# Mutating an antibody Fv against a DUF2750 protein

The target is a DUF2750 domain-containing protein from Anaerococcus.

Target sequence: MENFKKYTIEDLSPEPLFIVDISWNNKGLKVSLESESGLDKIGILFDETVYLYQDTAEFCKPSWDIDSESDYYPFYYSEKSDMIDRLKEDVDHVRDDEIIHFVIIGLDDVVDVLTTDLPKIFKL

Starting antibody, with each chain numbered sequentially: VH: EVQLLESGGGLVQPGGSLRLSCAASGIDPDIASWLYWVRQAPGKGLEWIGSIQTPLSGKTYYADSAKGRFTISRDNSKNTLYLQMNSLRAEDTAVYYCARSKGLYPGAFDLWGQGTLVTVSS VL: DIQMTQSPSSLSASVGDRVTITCQASESDEDSKLAWYQQKPGKAPKLLIYRNSDLESGVPSRFSGSGSGTDFTLTISSLQPEDFATYYCQQYDNWSPDSLTFGGGTKVEIK

All structures and binding outcomes here are computed predictions, not measurements.

Step 1. Heavy-chain G to R at position 58, in CDR-H2, is predicted to stabilize the complex. The glycine only grazes target D117, whereas R58 forms a salt bridge with target E98 and a backbone hydrogen bond to D117. A long, positive side chain plausibly suits this acidic patch. The mutant becomes the best design so far.

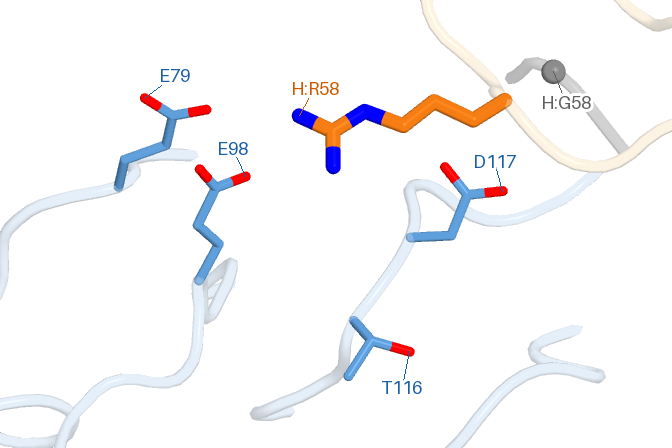
Heavy-chain G to R at position 58, with the old side chain gray, the new one orange, and target E79, E98, T116 and D117 blue. Only one of the repeated predictions is pictured each time, with dashes for its possible hydrogen bonds; the text goes by what most predictions agree on, which may be fewer bonds.

Step 2. With light-chain N to E at position 94, in CDR-L3, the modelled interaction gets weaker. N94 rests against target F122 and L124, but glutamate keeps only L124. A charge may be poorly accommodated beside these nonpolar residues, and N94 stays.

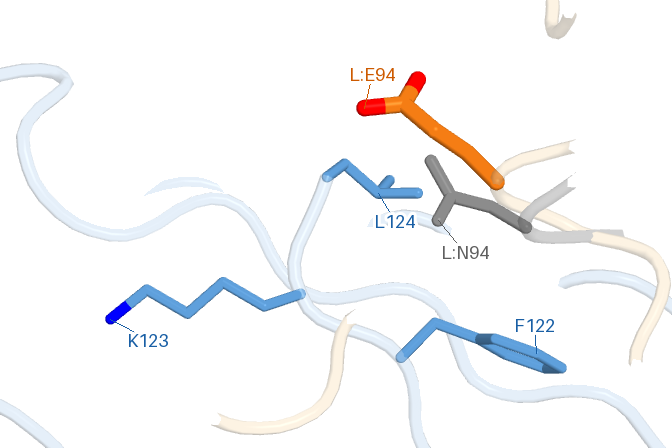
Light-chain N to E at position 94, with target F122, K123 and L124.

Step 3. Heavy-chain P to T at position 106, in CDR-H3, scores below the best design so far. The proline ring lies against target F122, while threonine makes no lasting contact. Losing that packing, and perhaps the stiffness proline gives the loop, is the likely cost. P106 is retained.

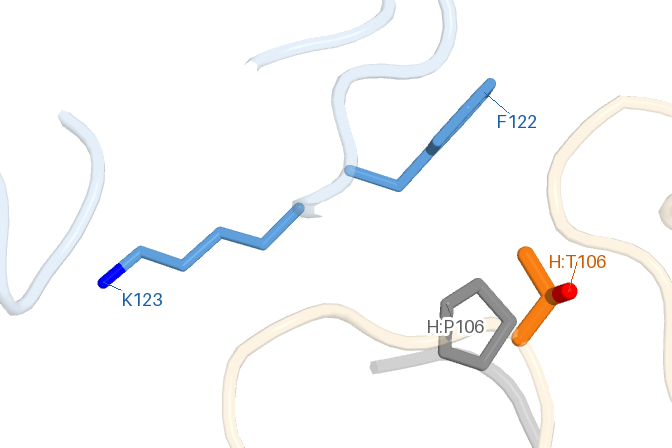
Heavy-chain P to T at position 106, with target F122 and K123.

Step 4. Heavy-chain L to R at position 104, in CDR-H3, comes out far behind in the prediction. Leucine packs against target I9, I121 and F122. Arginine keeps I9 and the backbone hydrogen bond with target K123, and reaches target D11, but loses I121 and F122 and brings its positive charge close to that of K123. This hydrophobic site seems ill suited to a charge, and the mutation is dropped.

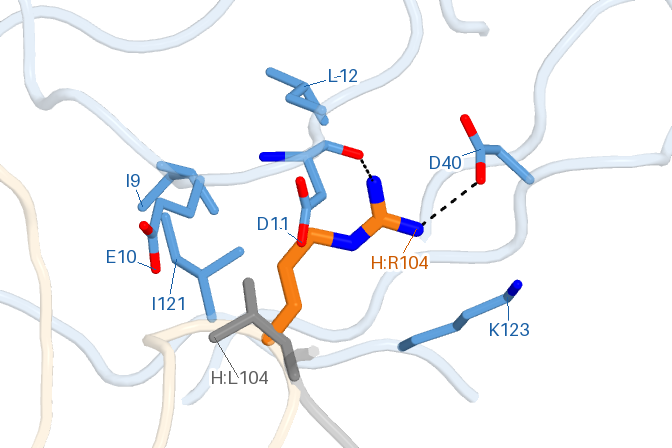
Heavy-chain L to R at position 104, with target I9, D11, I121 and K123.

Step 5. For heavy-chain G to P at position 103, the predicted effect is positive. Glycine hardly reaches target E10, while proline packs against both E10 and D11. Elsewhere, heavy-chain A32 and P55 settle against target Y7, though two hydrogen bonds from CDR-H2 disappear. Proline probably adds contact surface while restraining CDR-H3. P103 joins R58 in the best design so far.

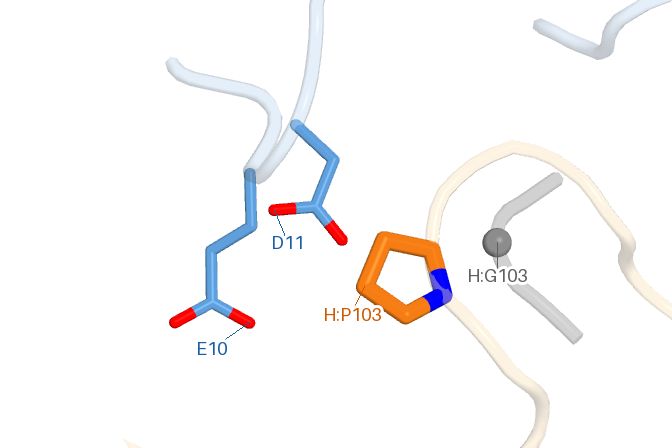
Heavy-chain G to P at position 103, with target E10 and D11.

Step 6. Heavy-chain R to K at position 58 leaves the prediction essentially unchanged. By now R58 forms salt bridges with target E79 and E98, lies against I100 and D117, and hydrogen-bonds to the T116 backbone. Lysine makes only the E98 salt bridge and a backbone hydrogen bond to D117, suggesting that a positive charge reaching E98 matters more than the extra contacts. R58 remains.

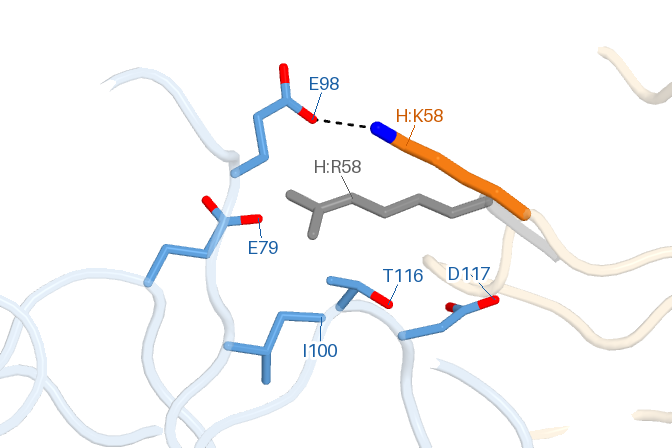
Heavy-chain R to K at position 58, with target E79, E98, I100, T116 and D117.

Step 7. Heavy-chain A to L at position 32, in CDR-H1, scores level with the best design so far. Both residues touch target Y7 and share a backbone hydrogen bond with target T8. Leucine also reaches target I9, so there appears to be room for it, but the added contact brings no predicted gain. Alanine is kept.

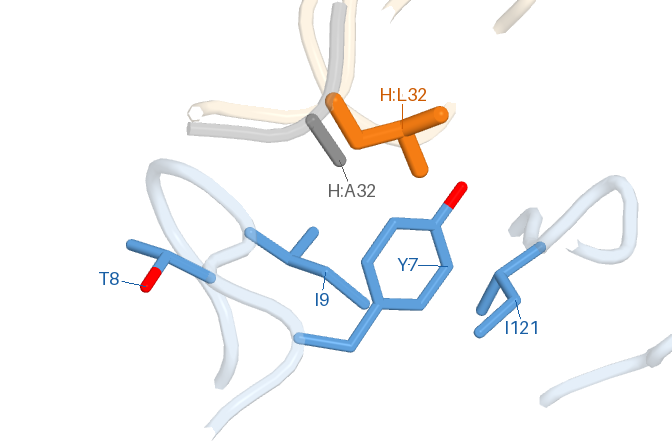
Heavy-chain A to L at position 32, with target Y7, T8 and I9.

Step 8. Two heavy-chain mutations, Q to R at position 53 and L to I at position 104, are together predicted to destabilize the complex greatly. Q53, in CDR-H2, only skims the target, whereas R53 forms salt bridges with target D47 and D117. I104 keeps most of leucine's contacts but loses target I121, and light-chain R51 ends up near the like charge of target K123. Isoleucine's branching may fit the site poorly, but the two mutations cannot be judged separately. Neither is kept.

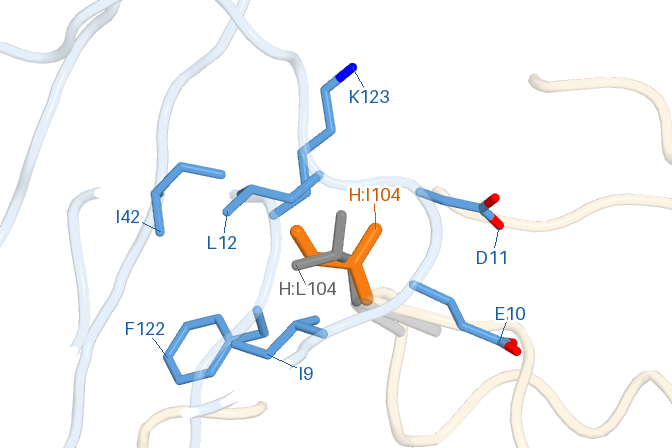
Heavy-chain L to I at position 104, with target I9, L12, F122 and K123.

Step 9. Heavy-chain P to W at position 55, in CDR-H2, has a neutral predicted effect. Proline packs against target Y7 and L118, while tryptophan finds no stable partner. New hydrogen bonds from heavy-chain S57 and R58 to target D117 may compensate, although R58 also loses its salt bridge with target E79. P55 stays.

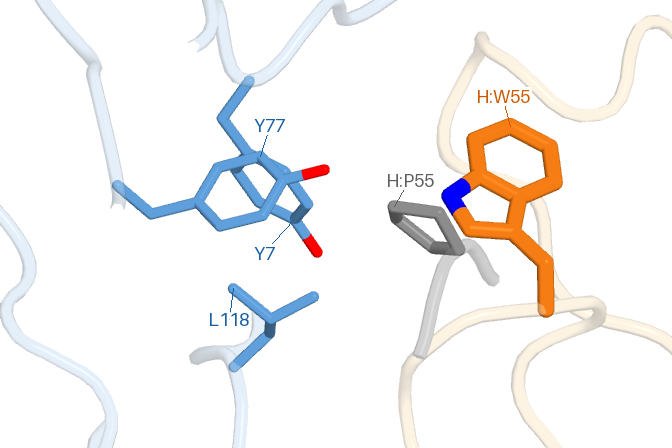
Heavy-chain P to W at position 55, with target Y7, Y77 and L118.

Step 10. After heavy-chain K to R at position 59, in CDR-H2, the modelled interaction is about as strong as before. Both residues form a salt bridge with target E48 and a backbone hydrogen bond to target D117. Arginine adds a salt bridge with target D47, yet one such pairing seems sufficient. K59 is retained.

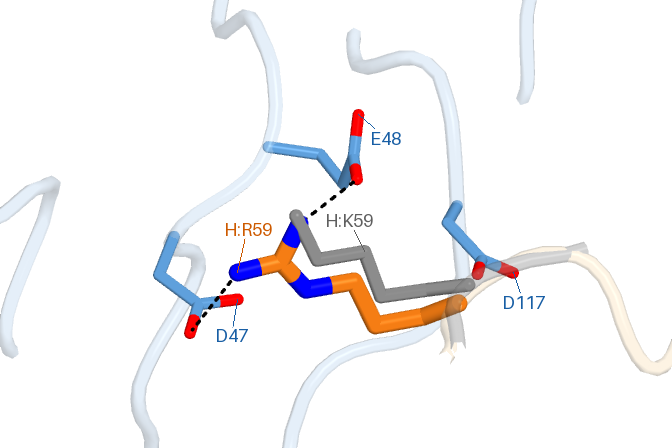
Heavy-chain K to R at position 59, with target D47, E48 and D117.

Step 11. Light-chain W to I at position 95, in CDR-L3, comes out behind in the prediction. Tryptophan spreads across target K30, G43, I44, L45, F122 and L124, of which isoleucine reaches only L45 and F122. The smaller side chain probably leaves too much of this broad patch uncovered, and the mutation is set aside.

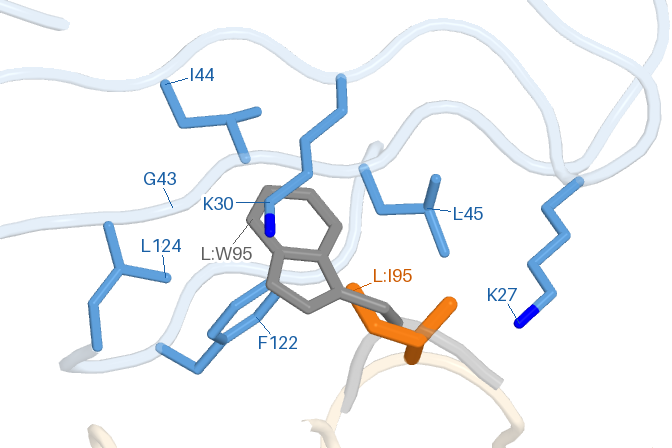
Light-chain W to I at position 95, with target K30, G43, I44, L45, F122 and L124.

Step 12. Heavy-chain W to Y at position 34, in CDR-H1, combined with light-chain P to F at position 97, in CDR-L3, makes little difference to the prediction. Y34 preserves the packing against target K120 and adds a hydrogen bond to the target I121 backbone. F97 also keeps K120 but gives up target L45. Gains and losses may cancel, and neither mutation is carried forward.

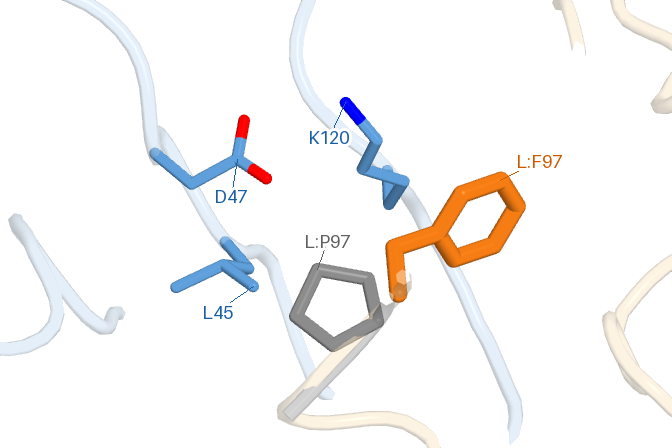
Light-chain P to F at position 97, with target L45, D47 and K120.

Step 13. With heavy-chain L to Y at position 104, the predicted effect is strongly negative. Tyrosine keeps target I9 and the backbone hydrogen bond with K123 and picks up E10, but loses L12, I121 and F122. All three replacements tried here lose I121 while keeping that backbone bond, which points to the shape of leucine as the important feature. L104 remains.

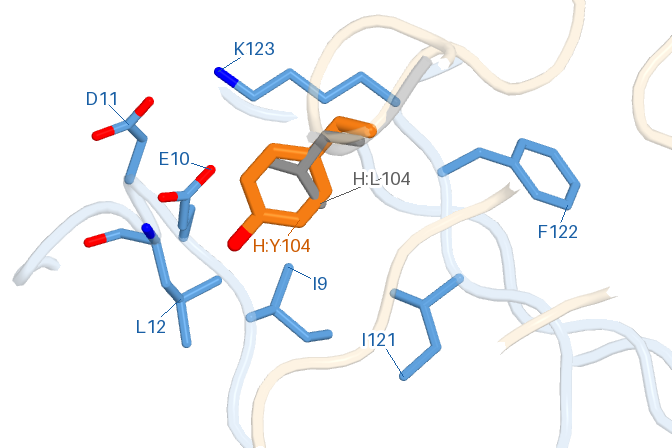
Heavy-chain L to Y at position 104, with target I9, E10, L12, I121, F122 and K123.

Step 14. Heavy-chain Q to L at position 53, together with light-chain P to I at position 97, scores above the best design so far. Where glutamine only skims the surface, L53 makes a hydrophobic contact with target L118. I97 trades target L45 and K120 for D47, and the backbones of light-chain D93, N94 and S96 now hydrogen-bond to target K120. Removing proline may let CDR-L3 close around this lysine, though step 12 shows that not every replacement does so, and neither mutation can be credited alone. Both are carried forward.

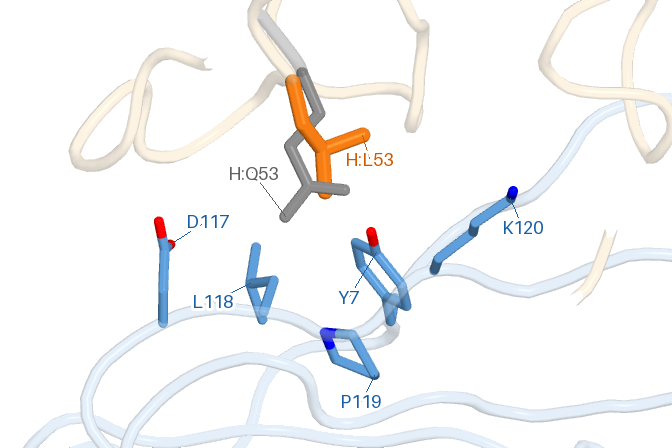
Heavy-chain Q to L at position 53, with target Y7, L118, P119 and K120.

Step 15. Heavy-chain Y to R at position 105, in CDR-H3, makes the modelled interaction much weaker. The tyrosine ring lies against target K123, while arginine holds no steady contact, plausibly because the two positive charges repel. Heavy-chain L104 regains target I121 and F122, contacts absent since step 14, but this does not rescue the design. Y105 stays.

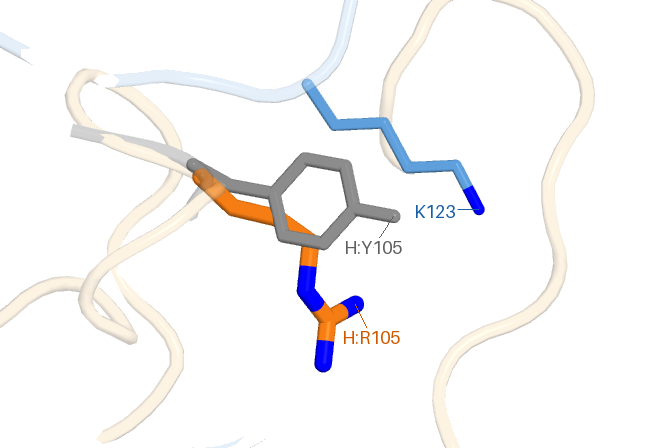
Heavy-chain Y to R at position 105, with target K123.

Step 16. Light-chain W to L at position 95 is predicted to destabilize the complex. Leucine keeps target K30, L45 and F122 and adds K27, but loses G43, I44 and L124. Light-chain S96 also loses its hydrogen bond to target K120. As with isoleucine, hydrophobicity alone seems no substitute for the wide tryptophan ring, so W95 is kept.

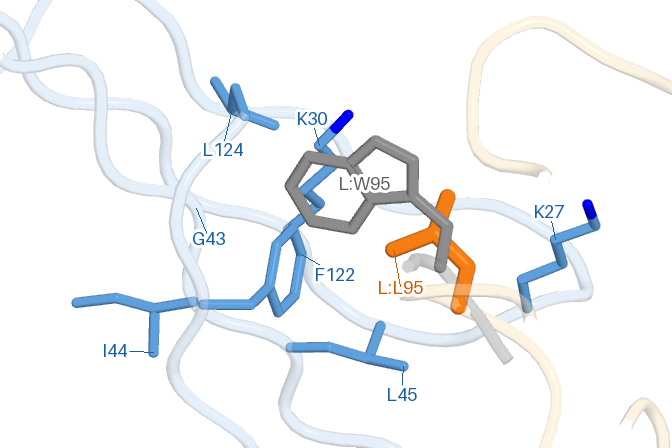
Light-chain W to L at position 95, with target K27, K30, G43, I44, L45, F122 and L124.

Step 17. Heavy-chain T to V at position 54, paired with heavy-chain R to N at position 58, scores below the best design so far. Valine loses threonine's glancing contact with target Y7. N58 makes only a backbone hydrogen bond to target D117, forfeiting the salt bridges with E79 and E98, while heavy-chain L53 and P55 leave target L118. The lost charge is the likelier cause, given steps 1 and 6, but the pairing prevents a firm assignment. Both mutations are dropped.

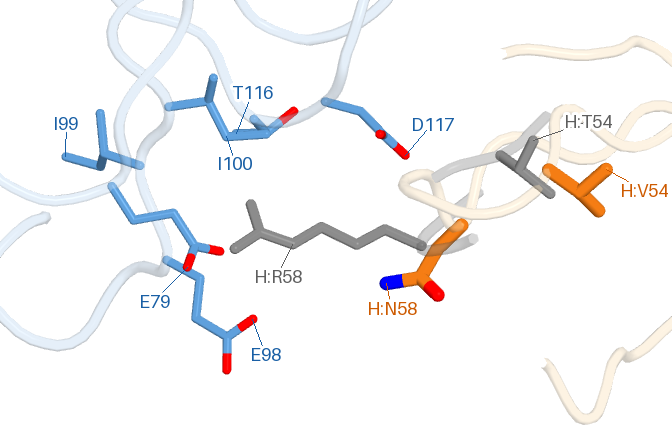
Heavy-chain R to N at position 58 and T to V at position 54, with target E79, E98, I100, T116 and D117.

The best design overall is that of step 14, carrying heavy-chain L53, R58 and P103 and light-chain I97. It comes out far ahead of the starting antibody in the prediction, and its interface is modelled with confidence.

Final sequence: VH: EVQLLESGGGLVQPGGSLRLSCAASGIDPDIASWLYWVRQAPGKGLEWIGSILTPLSRKTYYADSAKGRFTISRDNSKNTLYLQMNSLRAEDTAVYYCARSKPLYPGAFDLWGQGTLVTVSS VL: DIQMTQSPSSLSASVGDRVTITCQASESDEDSKLAWYQQKPGKAPKLLIYRNSDLESGVPSRFSGSGSGTDFTLTISSLQPEDFATYYCQQYDNWSIDSLTFGGGTKVEIK

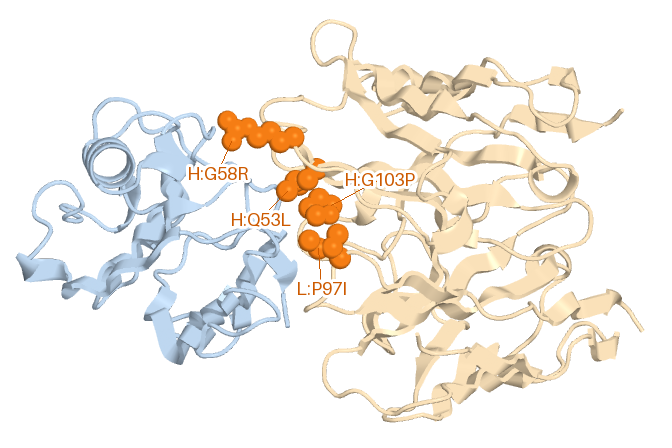
The whole final complex, with the target pale blue, the antibody pale orange, and side chains that differ from the start as orange spheres.

Against this target, the predictions favor close-fitting nonpolar and aromatic side chains around the strand from K120 to K123. In the heavy chain, these are leucine at 104 against target I9, L12 and K123, tyrosine at 105 against K123, and proline at 106 against F122, with proline at 103 beside E10. Light-chain position 95 calls for tryptophan to cover the patch around target L45, F122 and L124. Positive charge is favored at heavy-chain position 58, where arginine or lysine reaches target E98, and either residue serves at 59 opposite E48. Heavy-chain L53 and light-chain I97 are supported only as a pair, while heavy-chain positions 32 and 55 tolerate the larger residues tried.

The predictions argue against arginine near target K123, glutamate at light-chain position 94, a smaller side chain at light-chain position 95, and altering the shape of heavy-chain L104. An extra contact or salt bridge does not by itself improve predicted binding.